Design review: a nanobody against ferrous iron transport protein A

Target, ferrous iron transport protein A from Gammaproteobacteria: MSSHVNVQIPLPLAPRNQKLQVVNVTGRTETVKKLSSMGIMPNTMVEILQSADGNLIIGVGNSRIAIASSLAQKIIVQPN

Starting binder, a 121-residue nanobody: QVQLQESGGGLVQPGGSLRLSCAASGRIPGRNLMSWFRQAPGKEREFVAVASWGGTETFYADSVQGRFTVSRDDAKNTVYLQMNSLKPEDTAVYYCAILLFSGGRIRGYYWGQGTQVTVSA

Predicted structure:
């Protein structure tokens, strides 16, 4: 078994309908707190369900939330 | 199956510029993301920048936004990182990575060996 670092990407570039693990949330403390209040924090599983014109609908646990792509790019994810 | 080779690192004074290159070889699907990461001593590897195939979507870490520009030459499967206004905190080993897609899903990823960038007076 080998250990290696997965390739991380900003959430808006992730494929739809694939569960991905949040690695980090970047930006100011206010941004981190806002995303954390939505359940988006390190080790959380997220999935893009829909995307259109700068907005994403993402699944976080059993919830679906809408988020602007500009905020979503602060969410760094990796393949499962 | 895919090999990545970074180049262009070196020693530079604060305020200076460097341009990194990373060439990918091997079997590379037409849909992929090429990214730059960096790792400073004693820190975890962190995302720096990413470019989609065709160069139509680019994203940057907040710490480098406005100073670094990522671009790519798809014919050569090569990604570039133009680093301007360099600061001592940009000192790190810079890694290239490629993320491969097949059937609309992430199918694999590969890392380069890294190139050292040192920003010091």
């Amino acid at each position: 078994m080998s250990s290696h670092v997965n390739v991380q990407i900003p959430l808006p570039l992730a494929p739809r309908n694939q569960k991905l693990q949040v690695v980090n949330v970047t930006g100011r403390t206010e941004t981190v707190k806002k995303l954390s209040s939505m359940g988006i924090m390190p080790n959380t599983m997220v999935e893009i369900l829909q995307s259109a014109d700068g907005n994403l609908i993402i699944g976080v646990g059993n919830s679906r939330i809408a988020i602007a792509s500009s905020l979503a790019q602060k969410i760094i994810v990796q393949p499962n | 199956q895919v090999q990545l080779q970074e180049s262009g690192g070196g020693l530079v004074q604060p305020g200076g510029s460097l341009r990194l290159s990373c060439a990918a070889s091997g079997r590379i699907p037409g849909r992929n993301l090429m990214s730059w990461f960096r790792q400073a001593p004693g820190k975890e590897r962190e995302f720096v920048a990413v470019a989609s195939w065709g160069g139509t979507e680019t994203f940057y870490a907040d710490s480098v936004q406005g100073r670094f520009t990522v671009s790519r030459d798809d014919a050569k499967n090569t990604v570039y990182l133009q680093m301007n206004s360099l600061k001592p905190e940009d000192t790190a080993v810079y890694y290239c990575a490629i993320l491969l897609f097949s059937g609309g899903r992430i199918r694999g990823y590969y890392w380069g060996q890294g190139t050292q960038v040192t920003v010091s007076a």

The site centred on target V7, I9, P10, P12, L13 and P15, a largely nonpolar stretch. Binder F37, A97, L99, Y109 and W111 gathered around target V7, while binder L33, F47, V50, E57 and F59 covered the region around target P10 and L13. Binder CDR3 reached target P15, Q18 and P79, and binder D62 formed a salt bridge with target K74.

Numbering is sequential along each chain, with no antibody scheme applied. All mutations were in the binder, each variant being built on the best design so far, called the baseline. Every structure and outcome here was computed, and none was measured.

1. The predicted interface for S52->T with F59->M was likely worse than that of the baseline. In CDR2, S52 had made no stable contact, whereas F59 had rested against target P10, P12, L13 and Q73. Aromatic rings pair well with prolines, but the variant could not be placed reliably on the target, so the cause stayed open.

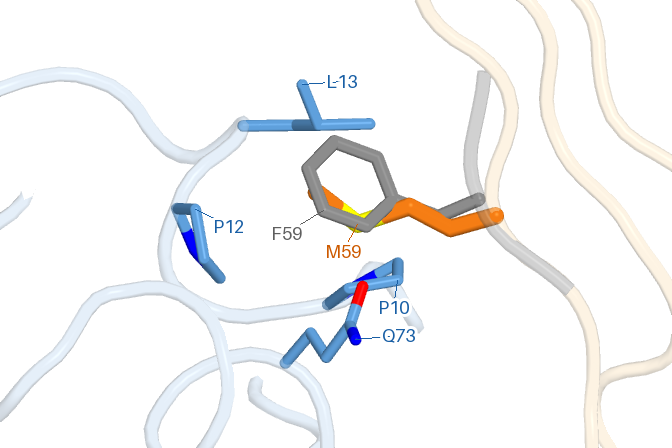
F59->M beside target P10, P12, L13 and Q73, with the old side chain gray, the new one orange and target residues blue. These views use one predicted model apiece and draw its polar contacts as dashes; some don't hold up in repeat predictions, and the text doesn't count them.

2. In the modelling, G104->L, I106->V and Y109->F appeared to compromise binding. Within CDR3, G104 had grazed target P15, I106 had lain against target P15, Q18 and P79, and Y109 had hydrogen-bonded to target N6. No dependable complex emerged. Added bulk at 104, a shorter side chain at 106 or the missing hydroxyl at 109 could each have contributed.

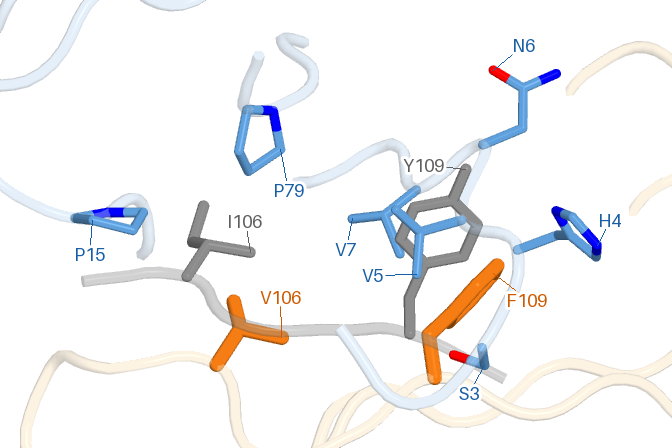
Y109->F and I106->V with target S3 through V7, P15 and P79.

3. F59->E, I98->W and I106->M amounted to a predicted setback. Glutamate brought charge to a position facing target P10, P12 and L13. In CDR3, tryptophan enlarged a residue that had only brushed target V7, and flexible methionine replaced the branched side chain beside target P15 and P79. Burying the charge was a plausible cost, although the new geometry was uncertain.

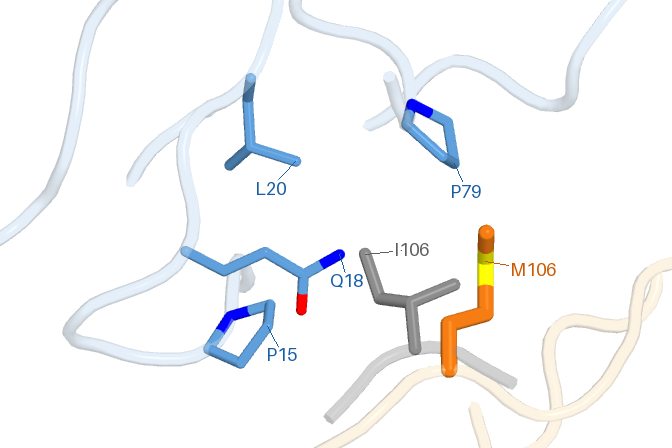
I106->M laid onto the baseline pose, with target P15, Q18, L20 and P79.

4. My reading of the prediction was that L33->Q with Y109->E weakened binding. L33 in CDR1 had touched target I9 and L13, and Y109 had lain along target H4, N6 and V7. The variant found no convincing position, perhaps because both replacements offered polar groups to partly hydrophobic surfaces.

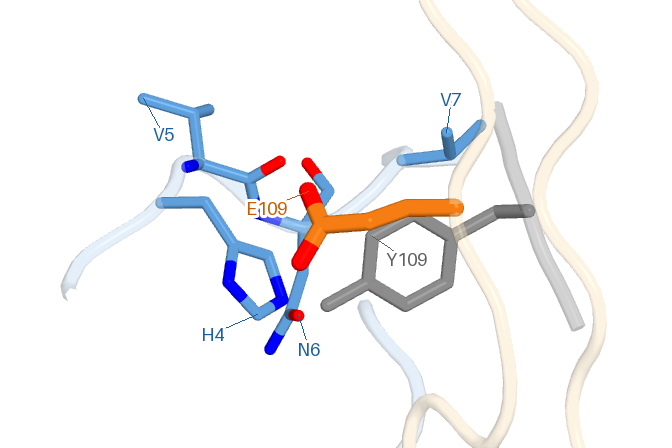
Y109->E laid onto the baseline pose, with target H4 through V7.

5. Adding R31->D and Y109->V was expected to make binding weaker. R31 in CDR1 had no regular partner, so its charge reversal removed no established contact. Valine could not reproduce the tyrosine's side-chain hydrogen bonding near target N6, but without a trustworthy pose neither mutation could be blamed. The starting design remained the baseline.

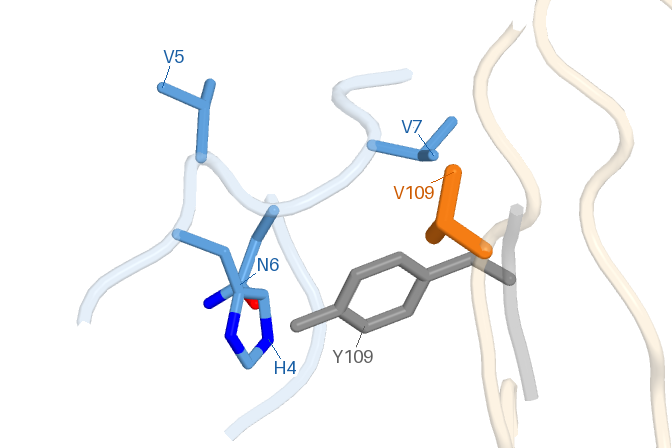
Y109->V laid onto the baseline pose, with target H4 through V7.

6. With W53->K, F59->M and L99->T, predicted affinity was raised, and all three were carried forward. M59 kept the ring's contacts with target P10, P12, L13 and Q73, so an aromatic was not required there. T99 in CDR3 only skimmed target V7 and I9, where leucine had packed, and position 53 in CDR2 had no lasting contact before or after. Elsewhere, binder R31 gained a hydrogen bond to the target L13 backbone, binder F47 met target I76, and binder D62 met target T26. This suggested a resettling of the interface, attributable to no single mutation.

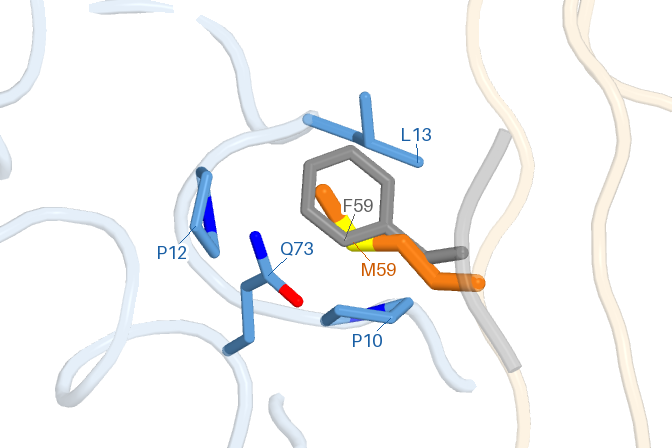
F59->M with target P10, P12, L13 and Q73.

7. The computed interface for P29->S, G55->N and E57->R was likely better than the baseline's, and this variant became the baseline. Positions 29 in CDR1 and 55 in CDR2 made no persistent contact in either form. R57 leaned on target L13 as glutamate had, presumably through its aliphatic stem. The contacts did not explain the gain, which may have involved charge or loop shape.

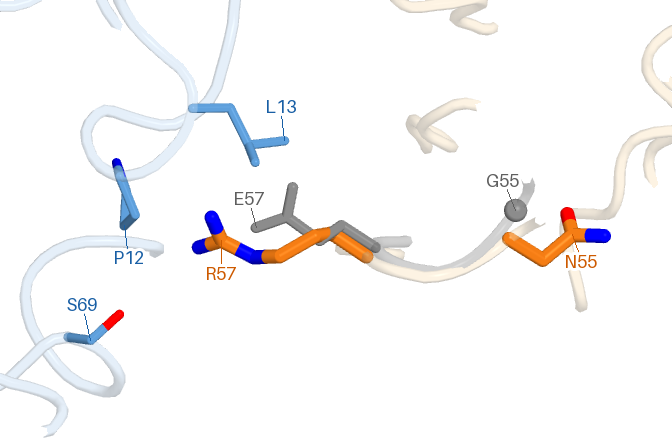
E57->R and G55->N with target P12, L13 and S69.

8. As modelled, R57->I, T99->N and G104->F appeared to compromise binding severely. In the baseline, R57 touched target L13, T99 touched target V7, and G104 made a backbone hydrogen bond to target Q18. The variant had no reliable placement. Glycine allows backbone angles that other residues resist, so phenylalanine may have distorted CDR3, while asparagine offered target V7 less nonpolar surface.

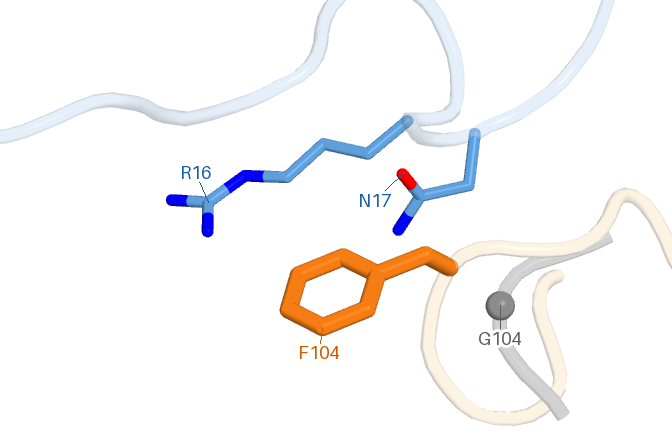
G104->F with target R16 and N17.

9. Taken together, R31->K, F101->K and Y109->I were a large predicted setback. R31 had bonded to the target L13 backbone, F101 in CDR3 had covered target P15, and Y109 had engaged target N6 and V7. Lysine lacks both arginine's broad hydrogen-bonding group and phenylalanine's flat face, which may have mattered, but the new contacts could not be established.

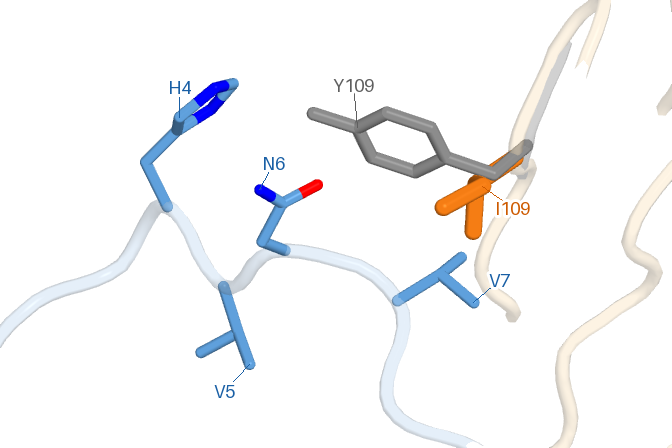
Y109->I laid onto the baseline pose, with target H4 through V7.

10. I took the prediction for R57->L, G104->D and R105->G to mean much weaker binding. Leucine could in principle suit target L13, but the set removed two positive charges and added a negative one. It also moved the glycine within the CDR3 segment facing target Q18, which G104 had bonded and R105 had only brushed. No credible pose separated these possibilities.

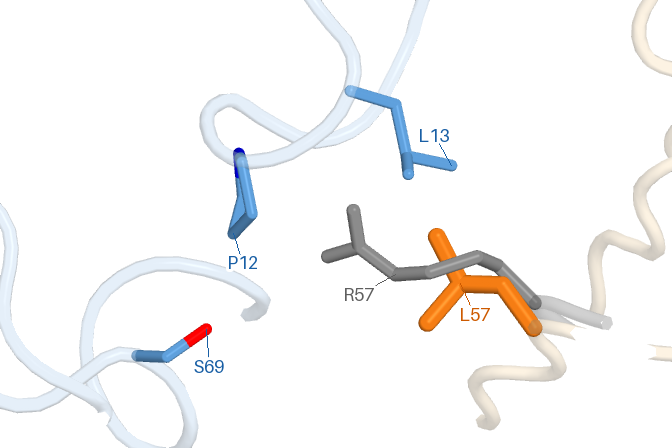
R57->L with target P12, L13 and S69.

11. Introducing R57->F, M59->L and I106->A was expected to make binding far weaker. The complex was left unresolved. Alanine probably could not span target P15 and P79 as isoleucine had, and a ring and a branched chain may have fitted around target L13 less readily than flexible R57 and M59. Nonpolar character alone seemed insufficient.

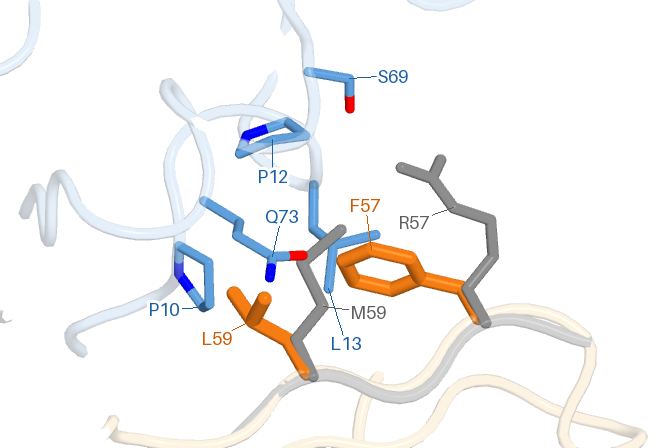
M59->L and R57->F laid onto the baseline pose, with target P10, P12, L13, S69 and Q73.

12. With R57->W, T99->I and G104->Q, modelled affinity was sharply lowered. All three mutations added bulk, at positions that had met target L13, V7 and Q18 respectively. Crowding or loop strain was conceivable, although no firm pose was available to show either.

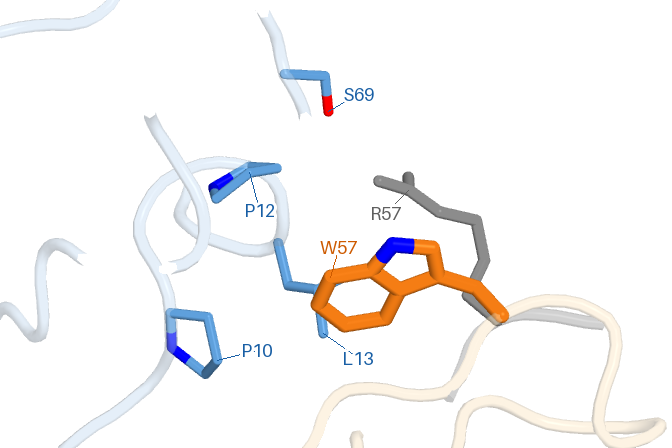
R57->W laid onto the baseline pose, with target P10, P12, L13 and S69.

13. The predicted interface for R57->K with Y109->L was likely far worse than that of the baseline. Lysine preserved the charge beside target L13, while leucine kept hydrophobic surface for target V7 but had no hydroxyl for target N6. Even so, the binder could not be positioned with confidence, and the earlier contacts did not account for so large a drop.

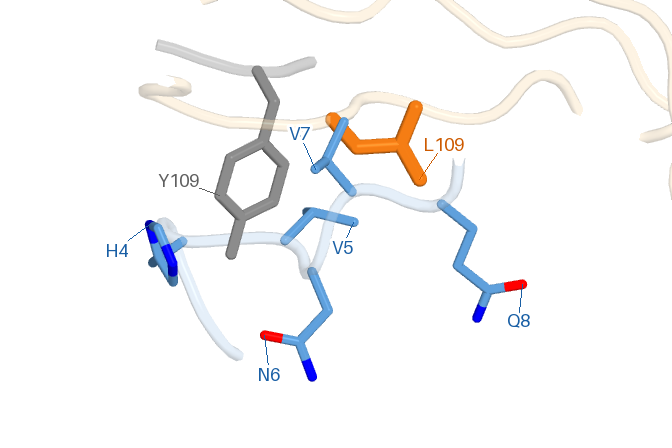
Y109->L with target H4 through Q8.

14. By the computation, R31->D, K53->R and Y109->V appeared roughly neutral, and the baseline was kept. D31 lost the hydrogen bond to the target L13 backbone, and position 53 still had no regular partner. V109 retained target V7 while giving up target N6. Both hydrogen bonds therefore looked dispensable here. The same mutations at 31 and 109 had fared worse in variant 5, suggesting that the surrounding sequence mattered.

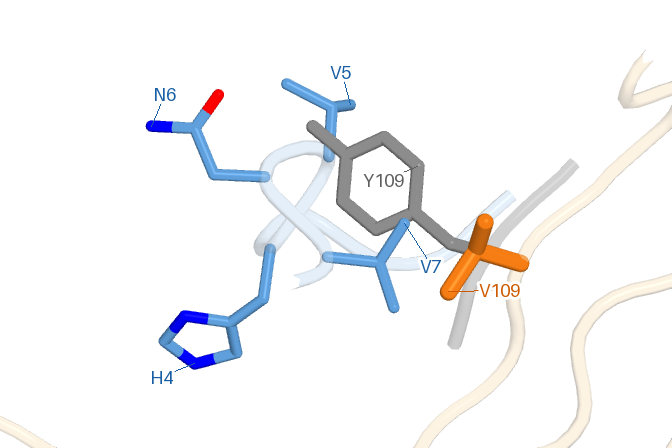
Y109->V with target H4, V5, N6 and V7.

15. In sum, R31->K, V50->S and G104->F were a major predicted setback. V50 in CDR2 had sat against target P10 and L13, where a small hydroxyl-bearing side chain would probably pack poorly. The other mutations altered residues that had hydrogen-bonded to target L13 and Q18. With no settled pose, their shares of the loss were unknown.

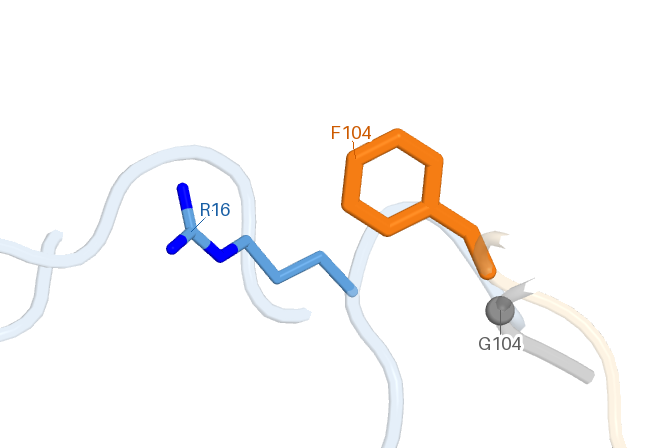
G104->F with target R16.

16. My reading of the model was that S52->T with Y109->V strengthened binding, and both joined the baseline. T52 reached target L13, which serine had not, plausibly through its extra methyl group. V109 kept target V7 and let go of target N6. In the binder framework, R45 and F47 gained backbone hydrogen bonds to target Q8 and F37 regained contact with target V7, while binder W111 lost its bond to the target V5 backbone. The smaller valine may have let the target strand lie closer. Each mutation had earlier appeared in a losing variant, so the benefit seemed to depend on context.

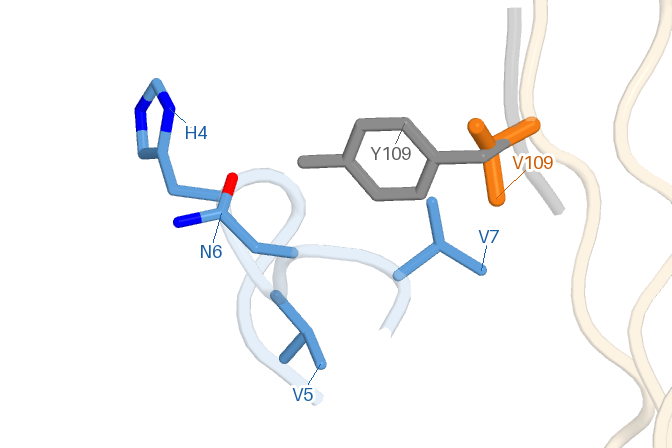
Y109->V beside target H4 through V7.

17. Adding L33->S, M59->K and I106->F was expected to make binding much weaker. Serine shrank the side chain that had covered target I9 and L13, lysine put charge near target P10 and P12, and phenylalanine enlarged the residue facing target P15 and P79. Each could have disturbed nonpolar packing, but no dependable arrangement was found.

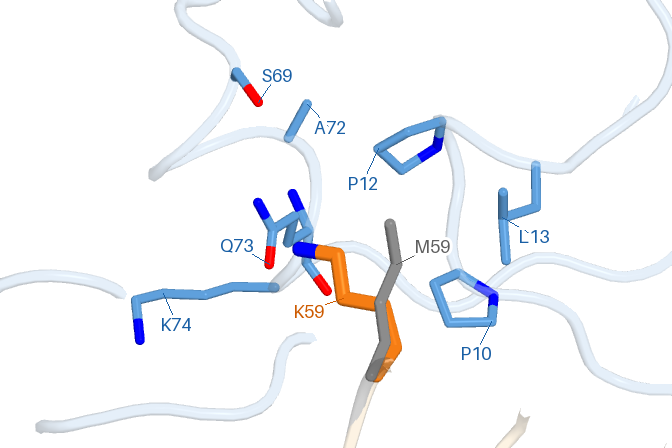
M59->K laid onto the baseline pose, with target residues including P10, P12, L13, Q73 and K74.

18. With R57->Q, F101->Y and V109->F, predicted affinity was greatly lowered. Y101 stayed on target P15 and added a hydrogen bond to the target L13 backbone, while binder R31 lost its own. Q57 hardly reached target L13, and F109 still met target V7. Binder D62 gained packing against target K74 and binder R105 a hydrogen bond to target Q18, but binder L33 and F37 lost target I9 and V7 respectively. The new contacts apparently did not repay the lost hydrophobic packing.

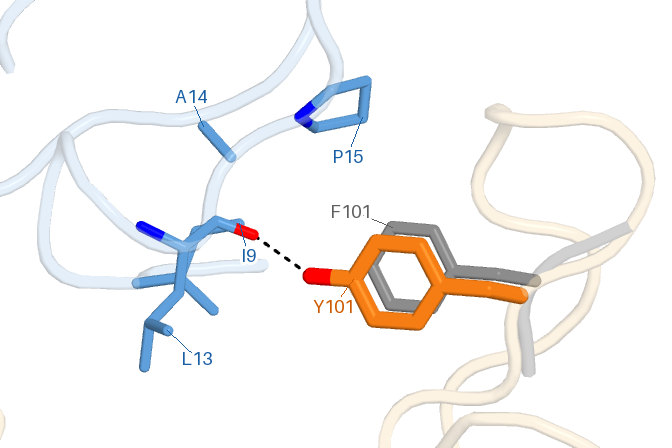
F101->Y with target I9, L13, A14 and P15.

19. The computed interface for R57->Y, G104->F and V109->F was likely far worse than the baseline's. Aromatic rings replaced the residues that had met target L13, Q18 and V7, and the binder's placement became uncertain. Excess bulk was a reasonable inference, though it could not be pinned on one position.

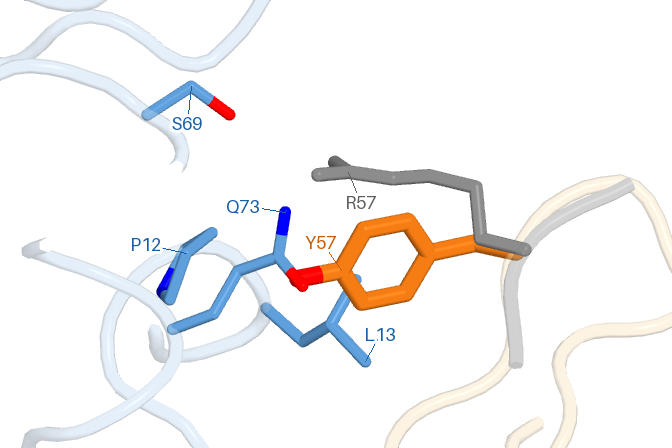
R57->Y laid onto the baseline pose, with target P12, L13, S69 and Q73.

The best design overall was variant 16: QVQLQESGGGLVQPGGSLRLSCAASGRISGRNLMSWFRQAPGKEREFVAVATKGNTRTMYADSVQGRFTVSRDDAKNTVYLQMNSLKPEDTAVYYCAITLFSGGRIRGVYWGQGTQVTVSA

It carried P29->S, S52->T, W53->K, G55->N, E57->R, F59->M, L99->T and Y109->V. It was predicted to bind far better than the starting design, with moderate confidence in the modelled interface.

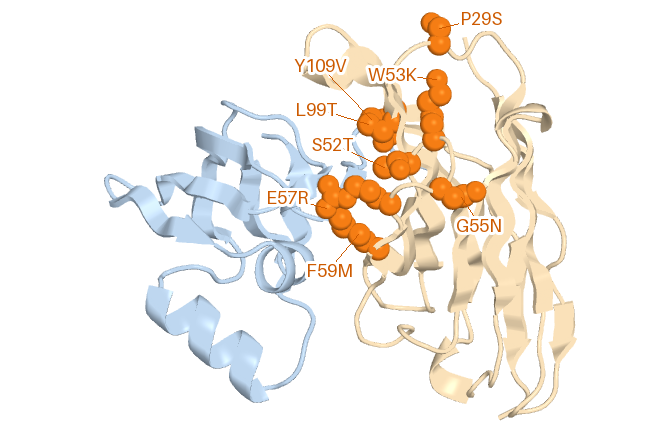
The final complex, with the target pale blue, the binder pale orange and side chains that differ from the start as orange spheres.

The predictions favored close, mostly nonpolar packing around target I9, P10, P12 and L13, supplied by binder L33, F47, V50, T52 and M59, with R57 alongside. At target V7 and Q8, they favored compact V109 in combination with T52, an aromatic F37, and backbone hydrogen bonds from binder R45 and F47. Binder F101 and I106 gave hydrophobic cover to target P15, binder G104 bonded to target Q18, and acidic binder D62 paired with target K74.

They disfavored variants with polar replacements at binder 33 or 50, charge at 59 or 101, or any tested substitute for R57, G104 or I106. Those mutations always came with others, so each caution remains an inference. Across the site, the predictions favored preserving the packing on target V7 through L13 over adding or keeping an individual side-chain hydrogen bond.